# Designing a nanobody against very short patch repair endonuclease

The target is very short patch repair endonuclease from Alphaproteobacteria.

Target sequence: MADTLDKQQRSALMSRIGPSNSKPEMAVRSCLHGLGFRFGLHNSRLLGTPDIVLRKHKTLVFVHGCFWHRHTGCRKATSPKTRVEFWQDKFLANVRRDRRVRRKLRADGWRVITVWECQTVERDRLIKLLARHLSFNRN

Starting nanobody, numbered sequentially rather than by an antibody scheme: QVQLQESGGGLVQPGGSLRLSCAASGTIVKRNSLGWYRQAPGKERELVASIFIKGFTVYAESVEGRFTISRDNVKNTLYLQMNSLKPEDTAMYYCRDFQSDSWGQGTQVTVSS

Structure prediction before any mutation:
Amino acid sequence: MADTLDKQQRSALMSRIGPSNSKPEMAVRSCLHGLGFRFGLHNSRLLGTPDIVLRKHKTLVFVHGCFWHRHTGCRKATSPKTRVEFWQDKFLANVRRDRRVRRKLRADGWRVITVWECQTVERDRLIKLLARHLSFNRN
Amino acid sequence: QVQLQESGGGLVQPGGSLRLSCAASGTIVKRNSLGWYRQAPGKERELVASIFIKGFTVYAESVEGRFTISRDNVKNTLYLQMNSLKPEDTAMYYCRDFQSDSWGQGTQVTVSS
């Protein structure tokens, strides 16, 4: 199995596999509430299981861990030192799945916003990021 | 049914000021997020300023410090105060209700000497 992952890599993997309501997701929810949005957990199954659904605005928000979803240029998107081929295949599959999911949801008329975990650390920056995304014309 | 009507555009010299108004019906300005957008000939429509339900505002970098978005809840009207106008501010200006994704018909602002 995974026999030589370093501690940080294991922790990042387990946090991605864990349930919803992660710390980054809660930060995004708090900022959306601060902007005055109402949102809910979508009870019907949308492709990719978006973390937050702004139904009245036809907008979906995905909150992605930087390690698992491969945030380009981010310090948290480290490369495992062992089982390299296993991890590369895993990462490639995730990136391809993320792109396919976004493409299909957008084809169905949804605006899709991606927020990376590293972008959720400082509230002032996160709320501005969200406000700009939500101000953009969906076209 | 949401209806938005812009007014207050016109011809103004560089350095001048205008105040745009967006009268709304079928929506409550205080309880929605709204914005001003502009489109110059041959360009894509771009965000100028938005105001969110709880009063948070966002401005395009090109207008920050010169333009102010505000609302009057009694008149159910959104405003854009435009100061220190420049020729590059020349455009058709539109207001938008984010929830219904409704747009007004626009009001022309022309800044020239």
């Amino acid at each position: 199995m995974a026999d030589t992952l370093d501690k940080q890599q294991r922790s990042a993997l387990m946090s991605r596999i864990g349930p919803s309501n992660s710390k980054p997701e809660m930060a995004v929810r708090s900022c959306l509430h601060g902007l005055g949005f109402r949102f809910g957990l979508h009870n019907s199954r949308l492709l990719g299981t978006p973390d937050i659904v702004l139904r009245k605005h036809k907008t979906l928000v995905f909150v992605h861990g930087c390690f698992w979803h491969r945030h380009t240029g981010c310090r948290k998107a480290t490369s495992p030192k062992t089982r390299v081929e296993f991890w590369q295949d895993k990462f490639l599959a995730n990136v391809r799945r993320d792109r396919r999911v976004r493409r299909k949801l957008r084809a169905d008329g949804w605006r899709v916003i991606t927020v990376w975990e590293c972008q959720t650390v400082e509230r002032d920056r996160l709320i501005k990021l969200l406000a700009r995304h939500l101000s953009f014309n969906r076209n | 049914q949401v209806q938005l009507q812009e007014s207050g555009g016109g011809l103004v010299q560089p350095g001048g000021s205008l105040r745009l108004s967006c009268a709304a019906s079928g929506t409550i300005v205080k309880r929605n997020s709204l914005g001003w957008y502009r489109q110059a000939p041959g360009k894509e429509r771009e965000l100028v300023a938005s105001i969110f339900i709880k009063g948070f505002t966002v401005y395009a970098e090109s207008v920050e410090g010169r333009f102010t978005i505000s609302r009057d809840n009694v008149k159910n009207t959104l405003y854009l105060q435009m100061n220190s106008l420049k020729p590059e501010d020349t455009a058709m200006y539109y207001c938008r209700d984010f929830q219904s994704d409704s747009w007004g018909q626009g009001t022309q602002v022309t800044v020239s000497s």

All structures and binding effects here are predictions from computer-modelled interfaces, not measurements.

## 1. R96Y

What happens when tyrosine replaces the binder's CDR3 arginine? Predicted binding is much weaker, and the starting design remains the current lead. R96 rests against target N137, whereas the variant has no reliable docked position. Tyrosine swaps a flexible, charged chain for a rigid ring, but without a pose the cause is uncertain.

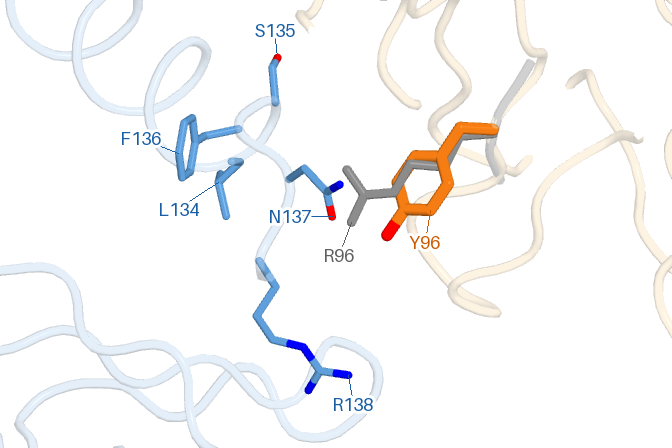
R96Y is overlaid on the earlier pose near target N137 and R138, with the old side chain gray, the new one orange and target residues blue. Dashes in these pictures mark polar contacts in a single prediction; the text follows the consensus of the predictions, so the two can differ.

## 2. V58Q

How does glutamine fare at position 58 in CDR2? The modelled interface deteriorates sharply, and the substitution is dropped. Binder V58 sits against A131 on a target helix, a natural pairing of small nonpolar groups. Glutamine, which is longer and polar, yields no convincing complex and may fit that surface poorly.

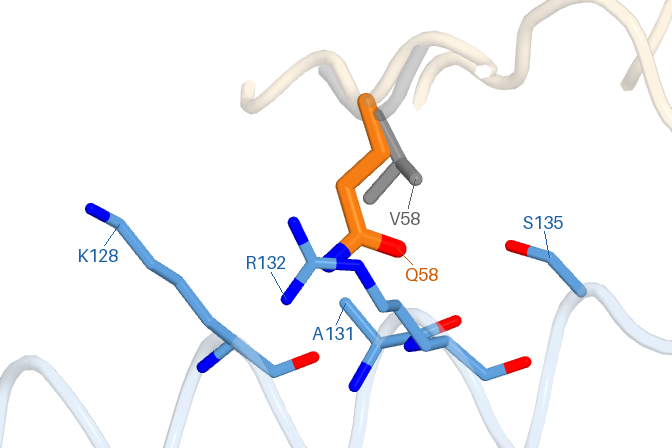
V58Q is overlaid on the earlier pose beside target K128, A131, R132 and S135.

## 3. V58I

And what about isoleucine at the same position? This variant is also predicted to bind far worse and is discarded. The valine's contact with target A131 again gives way to an uncertain pose. Since isoleucine is nonpolar and only one carbon larger, limited room is a plausible explanation for both results.

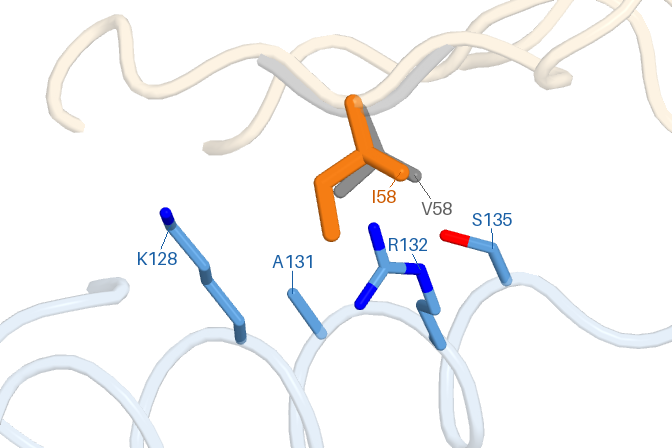
V58I is overlaid on the earlier pose next to target A131 and S135.

## 4. S50T+K54T+R96I

What comes of two threonines in CDR2 and an isoleucine in CDR3? The modelled interaction gets much weaker, so the current lead stands. In that design, binder S50 hydrogen-bonds to target S135, and binder R96 touches target N137. Binder K54 hydrogen-bonds to the target's H33 backbone while lying against its L35 and G36. The variant cannot be placed with confidence, and no single substitution can be blamed.

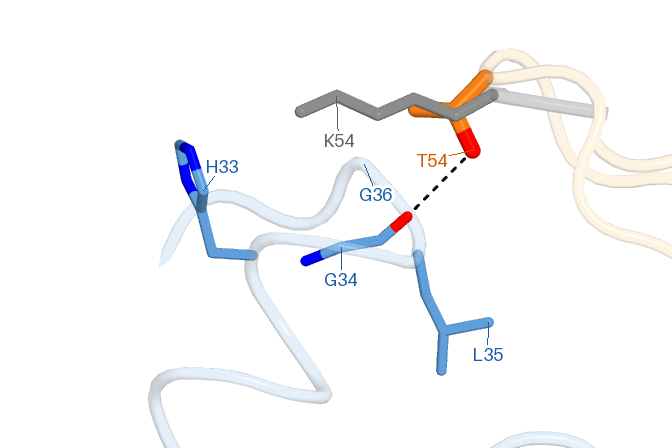
K54T is shown with target H33, G34, L35 and G36.

## 5. I53V+R96Y+F98W

How does a smaller CDR2 residue combine with two aromatic substitutions in CDR3? Predicted binding is about the same, and none of the three is kept. Binder V53 only grazes target G36, where isoleucine made firm contact, and binder K54 loses its packing against target L35 and G36.

Meanwhile, binder Y96 hydrogen-bonds to target R138, and binder W98 keeps the old contact with target S135 while adding R138. The binder's framework Y37 meets that arginine too. Aromatic rings pair well with arginine, so gains here may offset the CDR2 losses. The effect of R96Y evidently depends on its company.

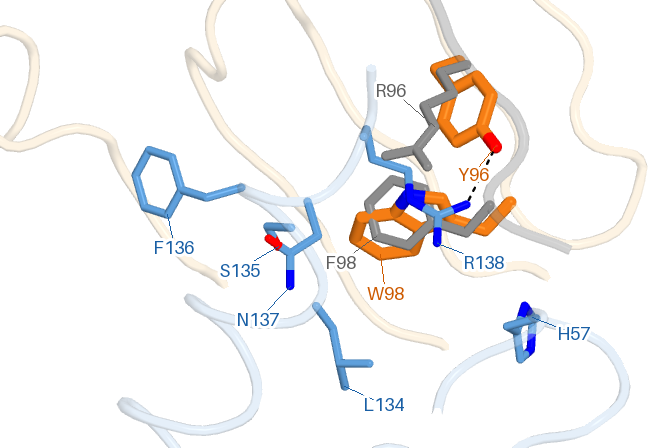
F98W and R96Y are shown with target H57, S135, N137 and R138.

## 6. F56Y

What does adding a hydroxyl to this CDR2 ring do? It is predicted to boost binding, and the variant becomes the current lead. Like phenylalanine, binder Y56 covers the nonpolar target residues L35, I127 and A131, though it lets go of K128.

Elsewhere, the backbone of binder K54 gains a hydrogen bond to the target's L35 backbone, and that of binder Y59 gains one to target R132. Binder D101 now leans on target R138. The hydroxyl has no evident partner, so it may help indirectly by adjusting how CDR2 sits.

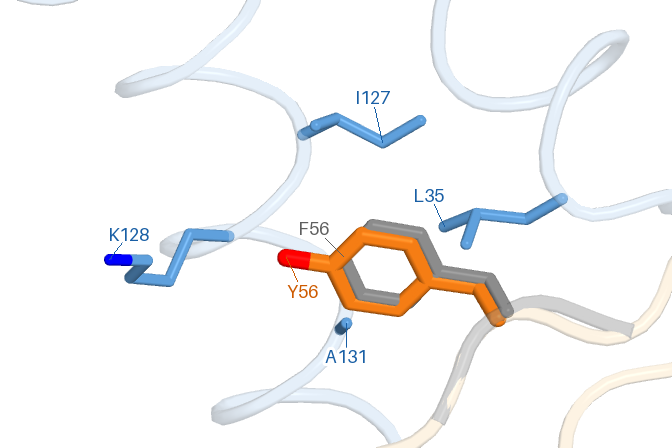
F56Y is shown among target L35, I127, K128 and A131.

## 7. D101N

What follows when this CDR3 aspartate becomes a neutral amide? The modelled interface improves, and D101N joins F56Y in the current lead. Binder D101 forms a salt bridge with target R138. In a shifted pose, N101 instead hydrogen-bonds to the target backbone at K56 and N139 and touches target H57. Unlike aspartate, asparagine can donate hydrogen bonds as well as accept them, which may suit these loops.

Target R138 finds new partners in the binder framework: a salt bridge with E44 and a hydrogen bond with the R45 backbone. Binder S33 gains a hydrogen bond to the target's L35 backbone, while binder I53 and K54 lose theirs to that stretch of the target.

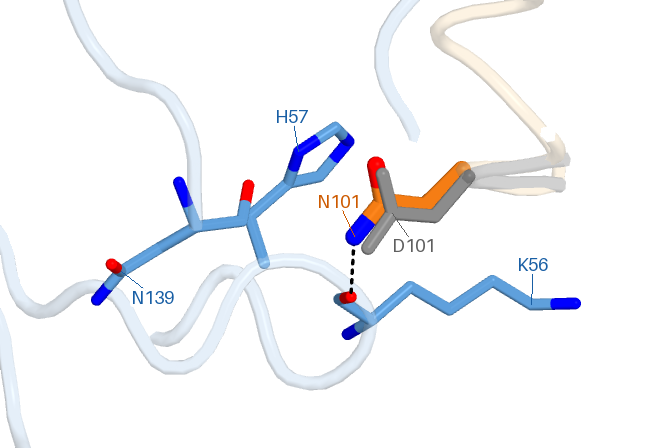
D101N is shown with target K56, H57 and N139, the old binder overlaid on the new pose.

## 8. Y59W

How does a larger ring fare at this CDR2 position? The modelled interaction is essentially unchanged, so tyrosine stays. Binder Y59 only brushes target R132 and F136, and W59 brushes F136 alone. Binder V58 and F98 gain some packing, while binder R96 and Q99 lose hydrogen bonds. Position 59 seems too peripheral for the extra bulk to matter.

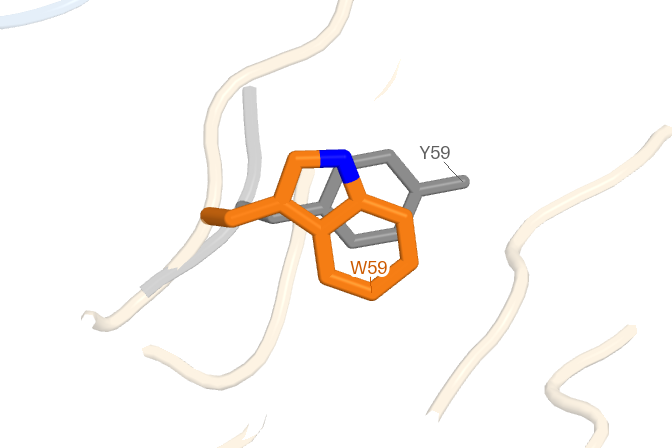
Y59W is shown with no target residue close enough to be drawn.

## 9. Y56F

What if position 56 returns to phenylalanine now that N101 is present? Predicted binding is weaker, and the current lead keeps Y56. Either ring lies against target K128 and A131 in this pose, so local contacts do not explain the difference. Farther away, binder R96 loses hydrogen bonds to target H57 and the N137 backbone, and binder R45 loses its bond to target R138. Despite added packing by binder V58 and F98, the result again suggests that tyrosine helps position the binder.

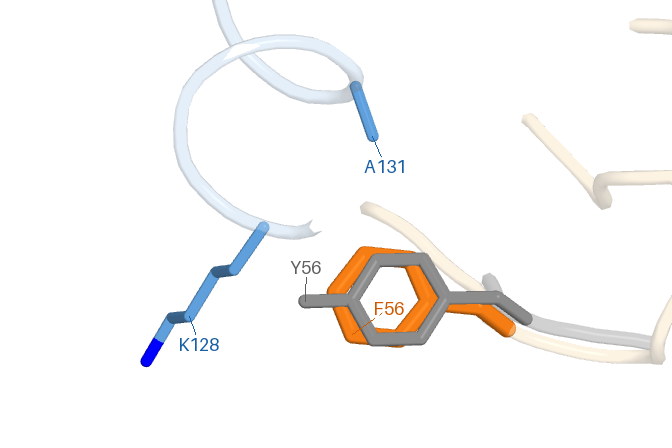
Y56F is shown beside target K128 and A131.

## 10. R96Y

How does tyrosine at position 96 behave in the shifted pose? The variant is predicted to bind worse and is set aside. Binder R96 here hydrogen-bonds to target H57 and to the target backbone at N137 and N139, while touching R138. Y96 engages only R138, through packing and a hydrogen bond.

Binder Y37 and W103 also gather around target R138, but binder E44 and R45 lose their polar links to it. The added aromatic packing apparently does not cover the losses.

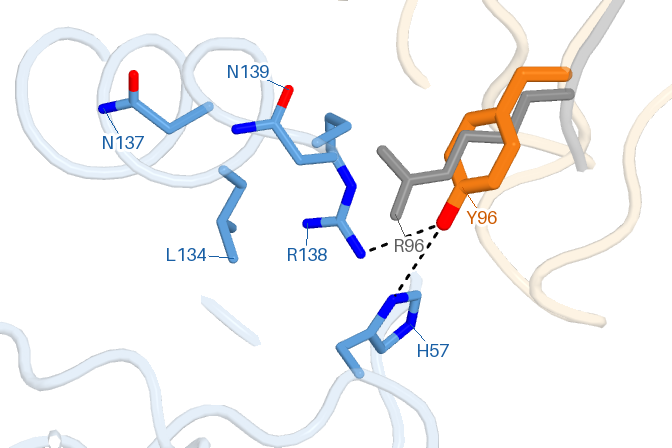
R96Y is shown with target H57, N137, R138 and N139.

## 11. R96N

What about a short, neutral side chain in place of that arginine? Predicted binding holds roughly level, and R96 is retained. Binder N96 trades the arginine's wider network for a hydrogen bond to target R138. Binder E44 and R45 again release R138, but binder K54 regains packing and a backbone hydrogen bond with target L35, which may compensate. Positive charge at position 96 therefore seems dispensable.

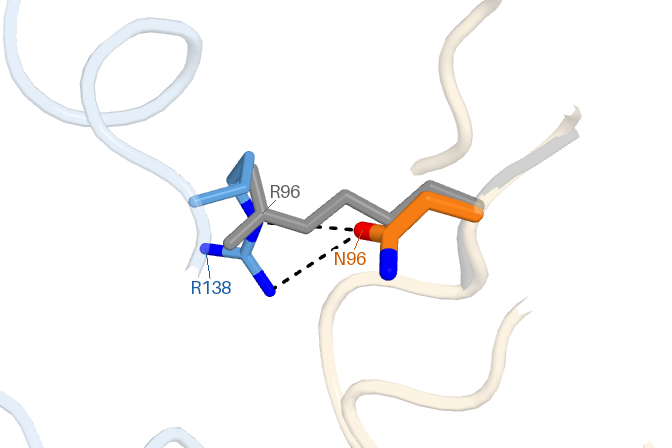
R96N is shown beside target R138, the old binder overlaid on the new pose.

## 12. Y56F+Y59F+S100T

What results from removing two CDR2 hydroxyls and adding a methyl group in CDR3? The combination is predicted to diminish binding and is not carried forward. Binder Y56 contacts target K128 and A131, but F56 has no lasting partner. Binder positions 59 and 100 stay marginal, skimming target F136 and K56 respectively. Polar links from binder E44, R45 and R96 also disappear. Y56F alone already weakens predicted binding, making it a likely contributor.

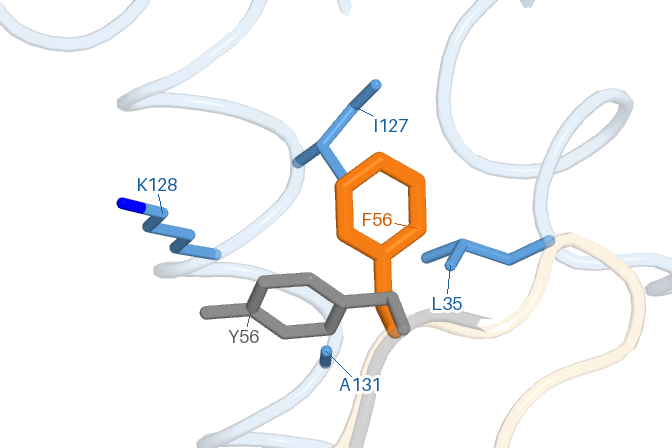
Y56F is shown with target L35, I127, K128 and A131.

## 13. S33D

What does a negative charge do at this CDR1 position? The modelled interaction becomes far weaker, and serine stays. Binder S33 hydrogen-bonds to the backbone of target L35, while the aspartate variant finds no dependable pose. A carboxylate may be costly to bury beside the target's nonpolar L35 and F37.

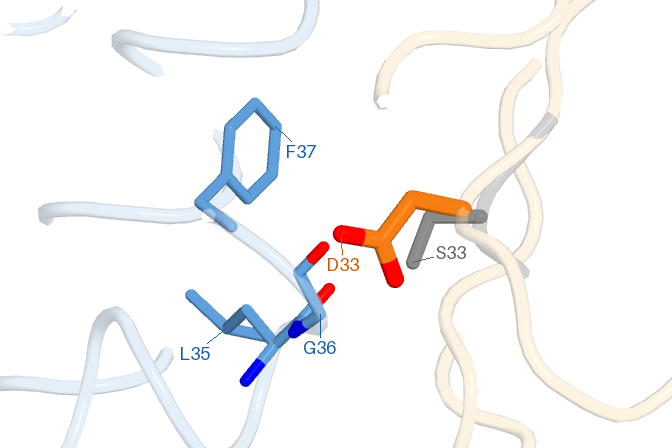
S33D is overlaid on the earlier pose near target L35, G36 and F37.

## 14. F52I

How does a branched aliphatic side chain compare with this CDR2 ring? The variant is predicted to bind much worse, leaving the current lead in place. Binder F52 spans target L35, F37 and A131, whereas I52 gives no trustworthy docking. Nonpolar character alone seems insufficient, and the ring's breadth is probably needed to fill this patch.

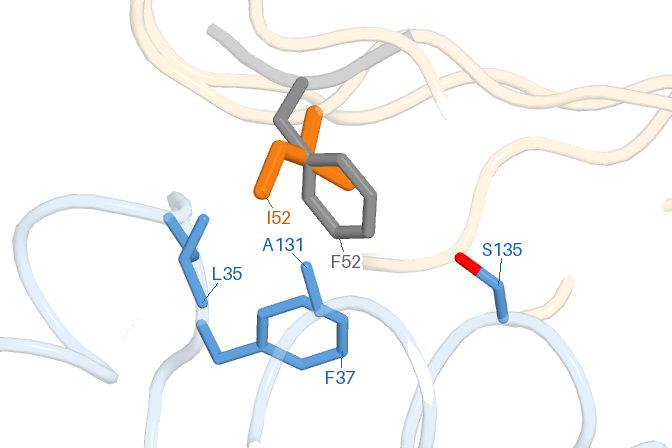
F52I is overlaid on the earlier pose among target L35, F37, A131 and S135.

## 15. N32Q+S33L+F98D

What happens with two larger CDR1 residues and an acid in CDR3? Predicted binding is stronger, and all three enter the current lead. Binder N32 has no consistent contact, but Q32 reaches target F37. Binder L33 exchanges serine's hydrogen bond for nonpolar packing against target L134.

Binder D98 gives up phenylalanine's packing on target F37 and H57, but hydrogen-bonds to H57 and forms a salt bridge with target R111. Binder E44 loses its salt bridge, while binder K54 settles against target L35 and G36. Each substitution looks chemically suitable, though their individual contributions cannot be separated.

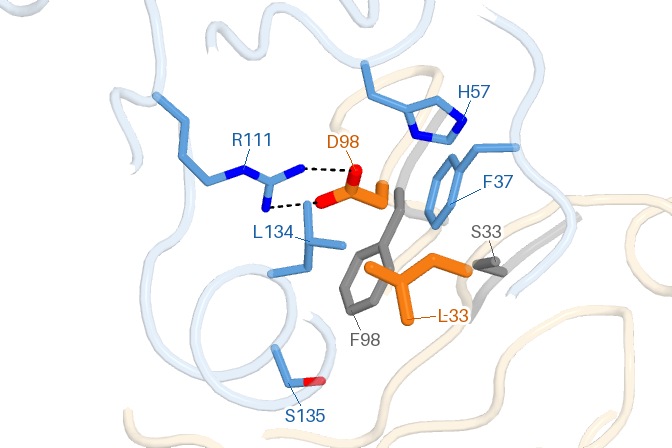
F98D and S33L are shown with target F37, H57, R111 and L134, the old binder overlaid on the new pose.

## What the target wants

The best design carries N32Q+S33L+F56Y+F98D+D101N. It has a confidently modelled interface and is predicted to bind far better than the starting nanobody.

Final sequence: QVQLQESGGGLVQPGGSLRLSCAASGTIVKRQLLGWYRQAPGKERELVASIFIKGYTVYAESVEGRFTISRDNVKNTLYLQMNSLKPEDTAMYYCRDDQSNSWGQGTQVTVSS

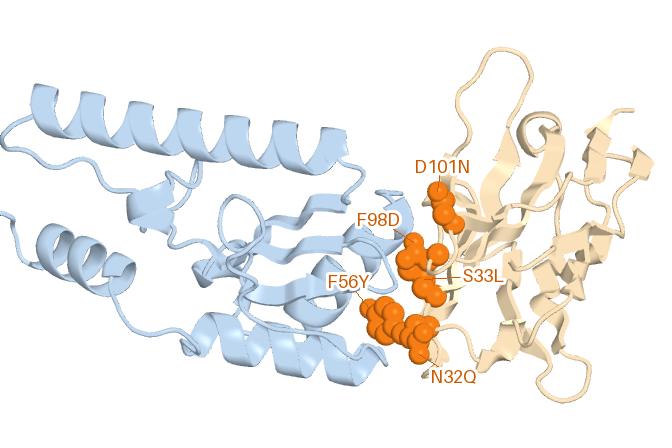
The final complex is shown with the target pale blue, the binder pale orange and the side chains that differ from the start as orange spheres.

The predictions favor covering the target's nonpolar patch of L35, F37, I127, A131 and L134 with a broad ring at binder position 52, tyrosine at 56 and a compact valine at 58. Binder Q32 and L33 extend that cover, and binder S50 and Y37 hold target S135 through hydrogen bonds.

Around the target's more basic H57, R111 and R138, the predictions favor polar CDR3 residues. These include aspartate at 98, tested only in combination, and asparagine at 101, although N101 shows no direct contact in the final model. Arginine and asparagine serve about equally at 96, and the binder's framework Y37, R45 and W103 support target R138.

The predictions argue against enlarging binder V58, replacing the F52 ring with isoleucine, removing the Y56 hydroxyl, placing an acid at 33 or introducing tyrosine at 96 on its own.